The antibody fragment studied here covered a mixed surface on a guanine-specific ADP-ribosyl transferase. Helices and neighbouring loops presented aliphatic and aromatic side chains, interspersed with polar groups and several lysines.

Target sequence: MITTSLRRRTAAAVLSLSAVLATTAATAPGAAPAPSAAPAKAAPACPQFDDRTKAAADRGVDVDRITPEPVWRTTCGTLYRSDSRGPQVVFEEGFHAKDVQNGQYDVEKYVLVNQPSPYVSTSYDHDLYKTWYKSGYNYYVDAPGGIDVNKTIGDTHKWADQVEVAFPGGIQRKYIIGVCPVDRQTKTEIMSDCESNPHYQPWH

Starting heavy and light variable domains: VH: QVQLVESGGGVVQPGRSLRLSCAASGFTFSDDNMHWVRQTTGKGLEWVAIITFDGGIKYYADSVKGRLTISRDNSKNTLYLQMNSLRVEDTALYYCAREEYNRPGEGNPFDIWGQGTMVTVSS VL: DIQMTQSPSTLSASVGDRVTITCRASQSIDDELAWYQQKPGKAPNLLIYKASSLESGVPSRFSGSGSGTEFTLTISSLQPDDFATYYCQQYYNLSTFGQGTRVEIK

Binder residues carry the prefix H: for the heavy chain or L: for the light chain, and target residues carry none. Numbering runs sequentially along each chain rather than following an antibody convention. Binding was never measured; every structure and outcome below is a computed prediction.

Each candidate was made from, and compared with, the best design up to that point, called the template. Initially, the heavy chain lay against Leu112, Val113, Trp132 and Lys158, while the light chain met Lys98, Asn114 and Pro116.

## Candidate 1

Predicted binding after H:Gly105→Gln, L:Asp31→His, L:Ser53→Lys and L:Tyr92→Glu was reduced. L:Glu92 gained a salt bridge to Lys98, but H:Gln105 traded a backbone hydrogen bond to that lysine for packing against Tyr110. L:His31 lost the hydrogen bond to Ser84, and L:Lys53 brought positive charge close to Arg184. Together, these costs may have outweighed the new bridge.

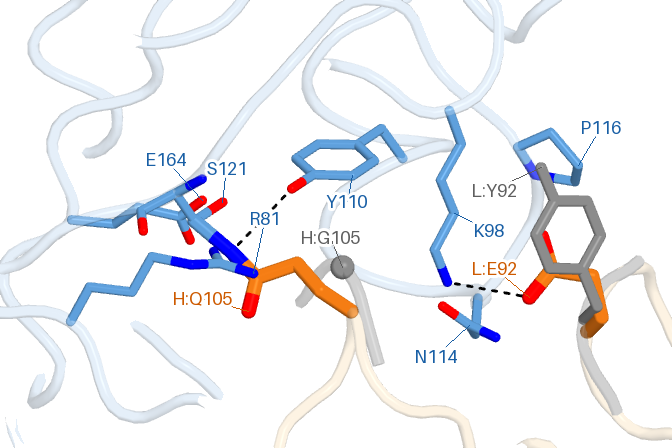
L:Tyr92→Glu and H:Gly105→Gln near Lys98, Tyr110 and Pro116, with old side chains gray, new ones orange and target residues blue. In every panel, a dashed line is a polar contact in that particular model; only those that persist from model to model count as bonds in the text.

## Candidate 2

What H:Thr52→Pro, L:Tyr49→Phe, L:Tyr91→Trp and L:Asn93→Tyr did to predicted binding was weaken it severely. No reliable complex emerged. In the template, L:Tyr91 hydrogen-bonded to Asn114 through its backbone and L:Asn93 lay against Pro116. Larger rings might have crowded that loop, or proline might have distorted CDR-H2, but the causes could not be separated.

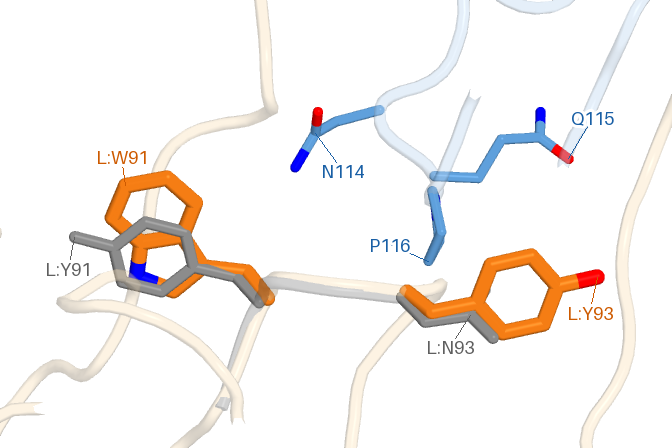
L:Asn93→Tyr and L:Tyr91→Trp laid onto the template's pose beside Asn114, Gln115 and Pro116.

## Candidate 3

With H:Ile50→Leu, H:Ile57→Val, H:Tyr59→His and H:Gly107→Lys in place, modelled binding fell sharply, and the antibody could not be placed with confidence. The three CDR-H2 residues had packed against Lys109, Leu112 and Val113. Reshaping them together may have spoiled a largely hydrophobic fit, although the lysine introduced near Asn114 was also a possible cause.

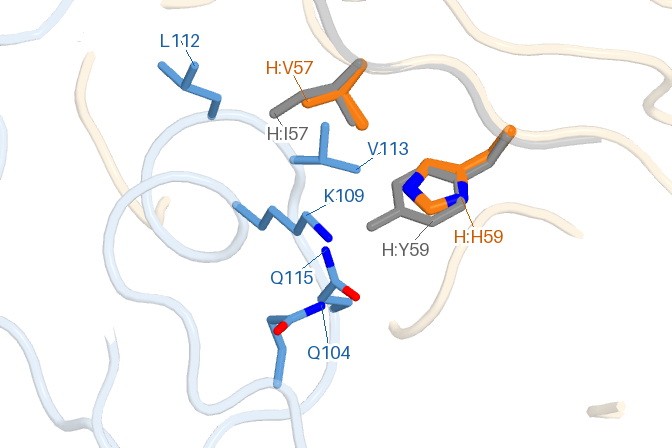
H:Ile57→Val and H:Tyr59→His superimposed on the template's pose near Lys109, Leu112 and Val113.

## Candidate 4

Binding after H:Asn102→Met and L:Tyr92→Arg was predicted to be weaker. Methionine did not keep the asparagine's contact with Trp132. The tyrosine had rested against Lys98 and Pro116; arginine made a backbone hydrogen bond to Lys98 but put its charge near both that residue and Arg85. Repulsion probably contributed.

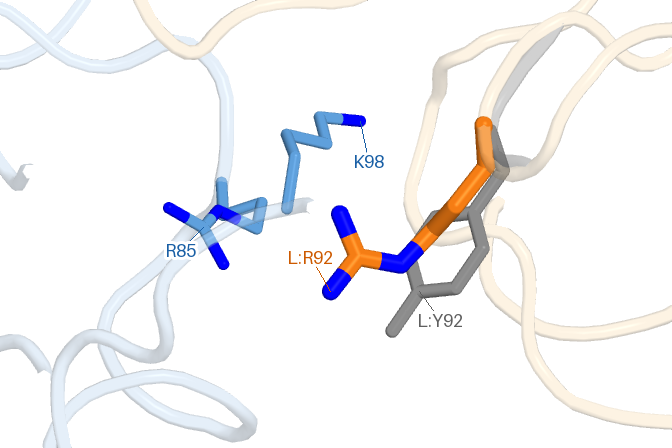
L:Tyr92→Arg near Arg85 and Lys98, with the template laid onto the new pose.

## Candidate 5

The expected effect of H:Ile57→Ala, H:Arg103→Leu, H:Gly107→Leu and L:Tyr92→His was to weaken binding greatly. The changes disturbed residues that had touched Leu112, Trp132 and Pro116, and removed the arginine that hydrogen-bonded to the Ser82 backbone. Without a dependable pose, the loss could not be traced to any one.

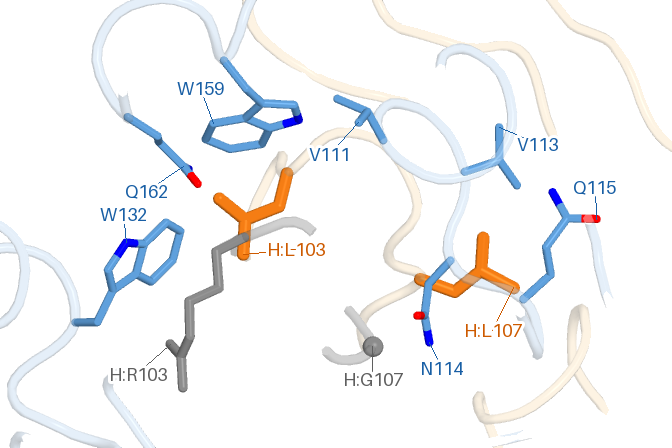
H:Arg103→Leu and H:Gly107→Leu laid onto the template's pose near Asn114, Trp132 and Gln162.

## Candidate 6

With H:Ile57→Ala, L:Asp31→Gln, L:Ser53→Arg and L:Leu94→Phe in place, predicted binding fell steeply. Alanine, presumably too short, lost the packing against Lys109 and Leu112, and glutamine lost the bond to Ser84. The arginine and phenylalanine only grazed the target, offering little in return. L:Tyr49 also lost its packing against Lys134.

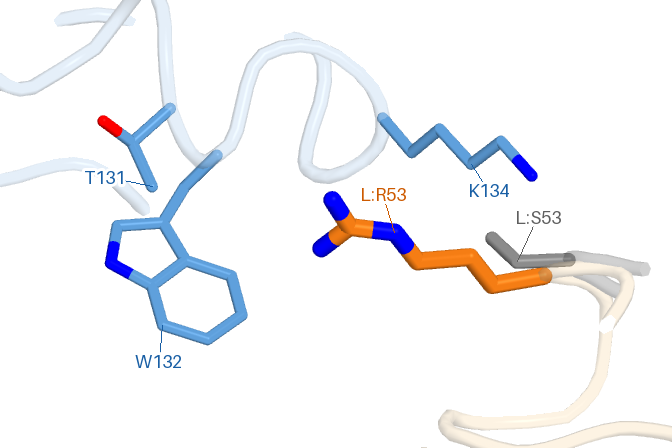
L:Ser53→Arg near Thr131, Trp132 and Lys134, with the template superimposed on the new pose.

## Candidate 7

Computed binding after H:Asp32→Glu, H:Phe53→Trp, H:Tyr59→Arg and L:Ser53→Val was greatly reduced, with no trustworthy arrangement of the complex. H:Asp32 had formed a salt bridge with Lys158, and H:Phe53 had packed against Leu112, His157 and Lys158. Enlarging both may have crowded this site, while arginine was probably a poor substitute for the ring against Val113.

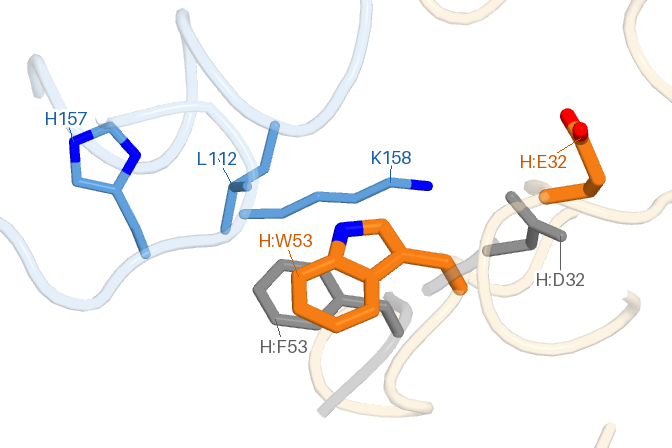
H:Phe53→Trp and H:Asp32→Glu beside Leu112, His157 and Lys158.

## Candidate 8

What H:Phe53→His and H:Pro104→Ile did to predicted binding was strengthen it. Histidine preserved the phenylalanine's packing and, having ring nitrogens, could add a hydrogen bond to the Lys158 backbone. Isoleucine kept the proline's contacts with Gln162 and Glu164 but not those with Val111 and Trp159, and H:Gly105 lost its bond to Lys98. The histidine's bond was a plausible benefit, though neither change was tested alone. This candidate became the template.

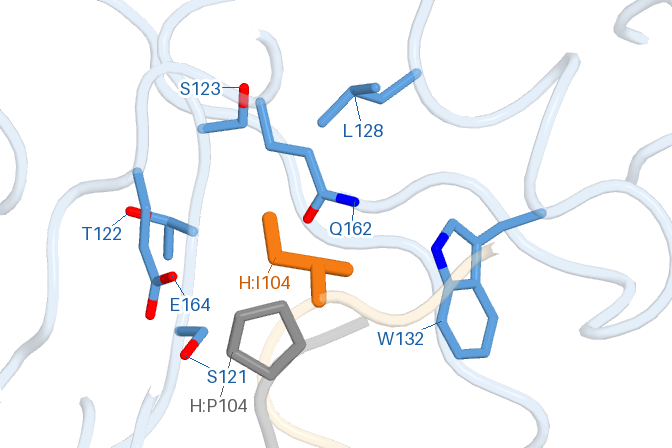
H:Pro104→Ile among Leu128, Trp132, Gln162 and Glu164.

## Candidate 9

With H:Gly105→Asp and L:Asp31→Glu in place, modelled binding stayed level, so the template was retained. Where glycine had made only glancing contact, aspartate formed a salt bridge with Arg81, packed against Tyr110 and took part in hydrogen bonds to Lys98 and Ser121. L:Glu31 lost a marginal contact with Ser84. Stripping water from the new carboxylate may have offset its interactions.

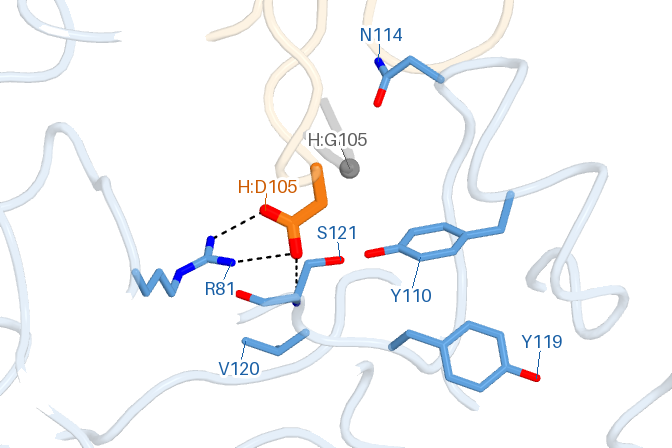
H:Gly105→Asp near Arg81, Tyr110 and Ser121.

## Candidate 10

Predicted binding after H:Asn33→Ser and L:Glu32→Asp was essentially unchanged. Serine lost the hydrogen bond to the Leu112 backbone. The shorter acid kept the salt bridge to Lys98 but not the bond to Asn114. New contacts elsewhere, including a backbone bond between L:Leu94 and Asn114, may have compensated. Neither change was adopted.

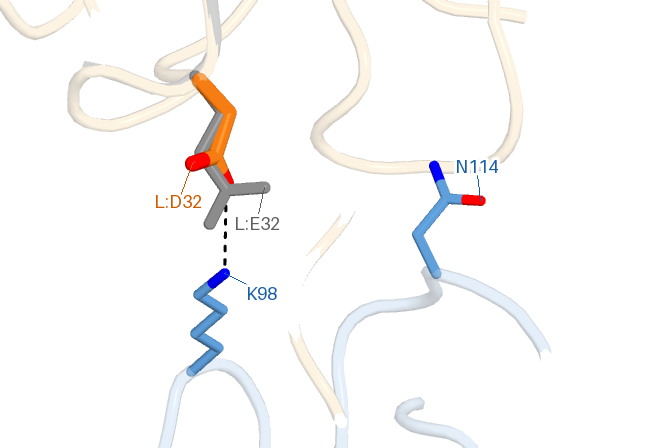
L:Glu32→Asp beside Lys98 and Asn114.

## Candidate 11

What L:Glu32→Asp and L:Ser53→Asn did to expected binding was leave it about as it was, and the template stood. Aspartate again held Lys98 and released Asn114, while asparagine, like serine, only brushed Arg184. Either acid appeared adequate opposite Lys98, and the bond to Asn114 seemed dispensable.

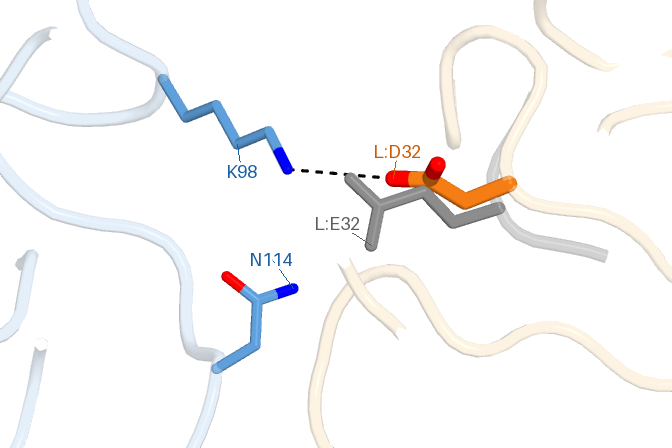
L:Glu32→Asp with Lys98 and Asn114 of the target.

## Candidate 12

With H:Glu100→Arg and L:Tyr49→Phe in place, computed binding held steady. In this template the glutamate scarcely reached Lys134, and arginine merely skimmed Tyr133, which may explain why charge reversal was tolerated. Phenylalanine packed against Lys134 as tyrosine had, suggesting that the hydroxyl was unnecessary. The changes were not kept.

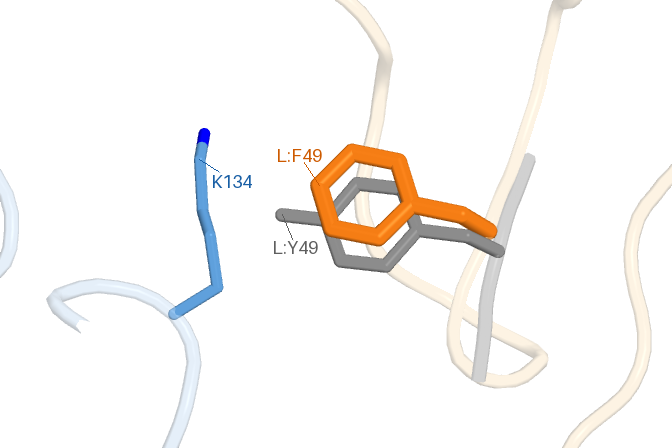
L:Tyr49→Phe against Lys134.

## Candidate 13

Modelled binding after H:Ile57→Phe and L:Ser53→Val was reduced. Phenylalanine touched Glu108, Lys109 and Leu112, just as isoleucine had, and valine remained on the fringe of Arg184. The contacts did not explain the decline, although a rigid ring might have fitted the helix less comfortably than an aliphatic chain.

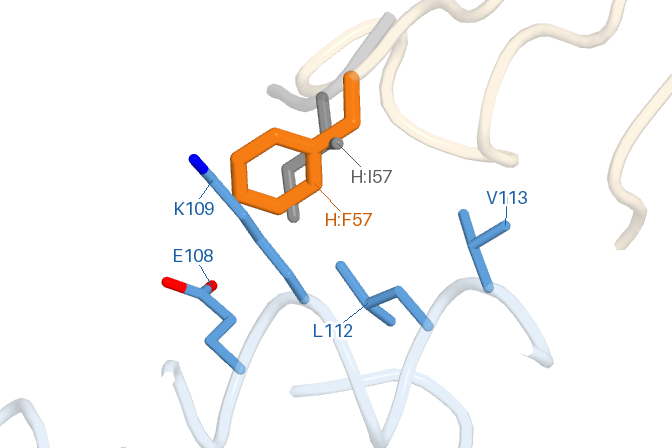
H:Ile57→Phe beside Glu108, Lys109, Leu112 and Val113.

## Candidate 14

The predicted effect of H:Arg103→Glu, H:Gly105→Ala, L:Tyr91→Phe and L:Tyr92→Asn was to weaken binding severely. Glutamate stayed against Trp132 and added a hydrogen bond to Ser135, alanine made no lasting contact, and L:Phe91 kept its backbone bond to Asn114. The clearest loss was at L:Asn92, which gave up the tyrosine's packing against Lys98 and Pro116 and its backbone bond to Asn114.

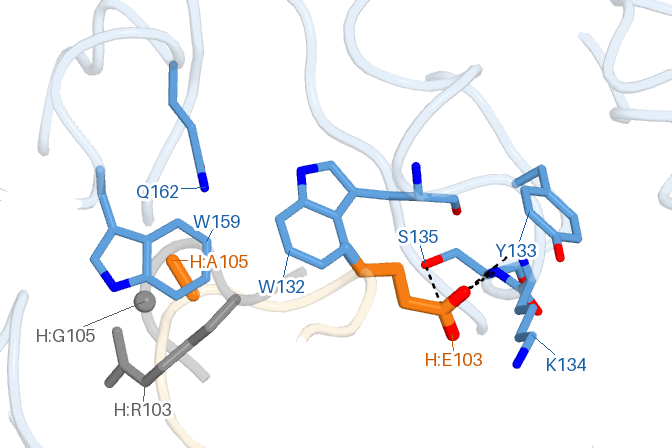
H:Arg103→Glu and H:Gly105→Ala near Trp132, Ser135 and Gln162, with the template laid onto the new pose.

## Candidate 15

With H:Asp32→Leu and H:Ile104→Leu in place, predicted binding stayed level, and neither was carried forward. H:Leu32 surrendered the salt bridge to Lys158, while H:Leu104 retained Gln162 and Glu164 and also reached Trp132. Either the effects cancelled or both were small.

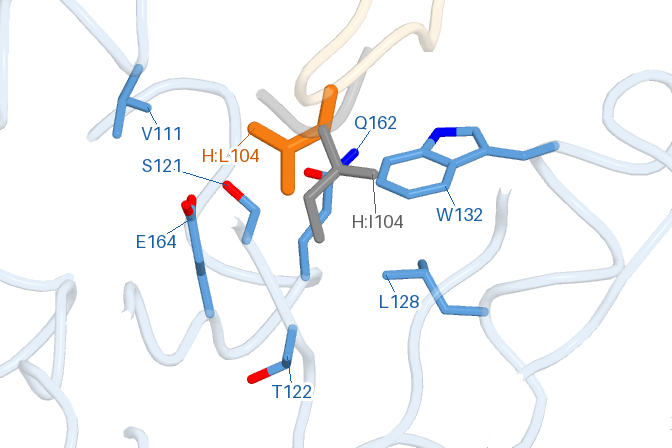
H:Ile104→Leu near Trp132, Gln162 and Glu164.

## Candidate 16

Predicted binding after H:Thr52→Ser, H:Ile57→Leu, H:Tyr101→Gln and H:Arg103→Ile was improved. Arginine had packed against Trp132 alone, whereas isoleucine also met Leu128 and Gln162. H:Leu57 exchanged Glu108 for Val113 while keeping Lys109 and Leu112, and H:Ser52 stayed against Leu112. H:Gln101 gave up the tyrosine's packing on Trp159, and the light chain lost hydrogen bonds to Asn114. Better hydrophobic fit probably outweighed these losses, though no change was isolated. This candidate became the template.

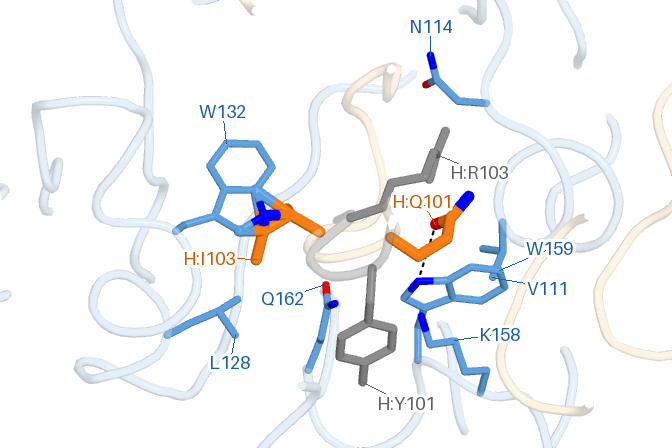
H:Arg103→Ile and H:Tyr101→Gln near Leu128, Trp132, Trp159 and Gln162.

## Candidate 17

What H:Asp31→Leu, H:Ser52→Val, H:Asp54→Pro and H:Gly105→Arg did to modelled binding was weaken it greatly. Arginine formed a salt bridge with Glu164 and packed against Tyr110, Val111 and Trp159. Leucine kept the backbone bond to Lys158, valine added contact with Val113, and proline lay clear of the target. However, H:Asn33 lost its bond to Leu112, H:Ile50 left Val113 and H:His53 left His157, suggesting that the changes had unseated neighbouring residues.

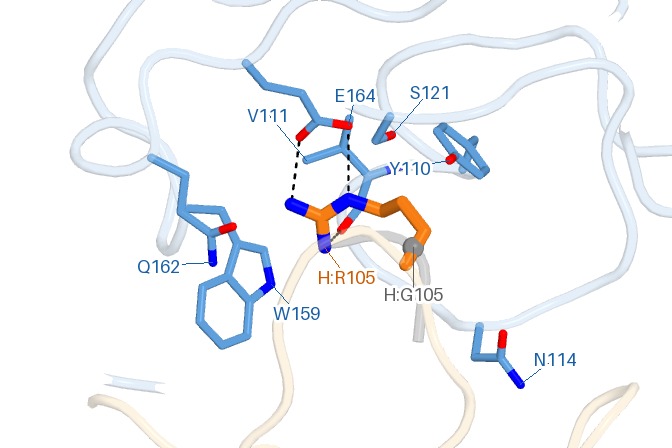
H:Gly105→Arg among Tyr110, Val111, Trp159 and Glu164.

## The resulting design

Candidate 16 was the best overall, with a confidently modelled interface and far better predicted binding than the start. It carried H:Thr52→Ser, H:Phe53→His, H:Ile57→Leu, H:Tyr101→Gln, H:Arg103→Ile and H:Pro104→Ile.

Its sequences: VH: QVQLVESGGGVVQPGRSLRLSCAASGFTFSDDNMHWVRQTTGKGLEWVAIISHDGGLKYYADSVKGRLTISRDNSKNTLYLQMNSLRVEDTALYYCAREEQNIIGEGNPFDIWGQGTMVTVSS VL: DIQMTQSPSTLSASVGDRVTITCRASQSIDDELAWYQQKPGKAPNLLIYKASSLESGVPSRFSGSGSGTEFTLTISSLQPDDFATYYCQQYYNLSTFGQGTRVEIK

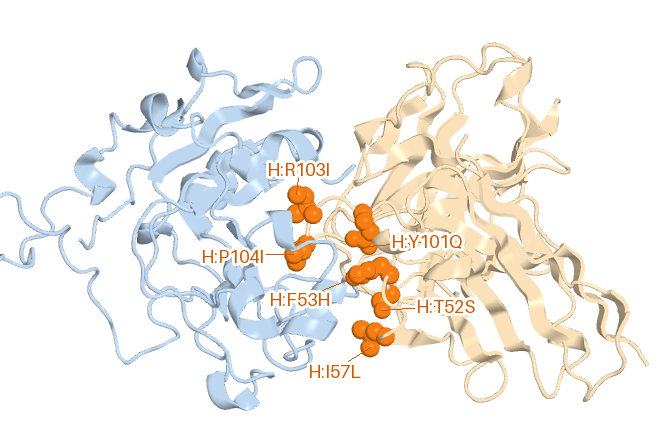
The complete final complex, with the target pale blue, the binder pale orange and side chains that differ from the start as orange spheres.

## What the target asked of a binder

The predictions favored aliphatic packing in two places. In CDR-H3, H:Ile103 and H:Ile104 covered the surface formed by Val111, Leu128, Trp132, Trp159 and Gln162. In CDR-H2, H:Ile50 and H:Leu57, assisted by H:Ser52 and H:Tyr59, covered Leu112 and Val113. Fit seemed to matter as well as hydrophobicity, since candidates containing H:Leu103 or H:Phe57 fared worse, albeit with other changes present.

Around these patches, the favored design placed a compact polar ring, H:His53, against His157 and Lys158, and an aromatic ring, L:Tyr92, against Lys98 and Pro116. Acids faced the basic residues: L:Glu32 at Lys98, H:Asp32 at Lys158, H:Glu100 at Lys134 and H:Glu106 at Arg81. Of these, H:Asp32 and H:Glu100 were each replaced in an earlier template without a net predicted loss.

The predictions argued against positive charge near Arg85, Lys98 or Arg184, against shortening H:Leu57 to alanine, and against replacing L:Tyr92, although this evidence came from combined changes. No candidate replacing H:Gly105 improved on its template, even with a new salt bridge, so added contacts alone were a poor guide to predicted binding.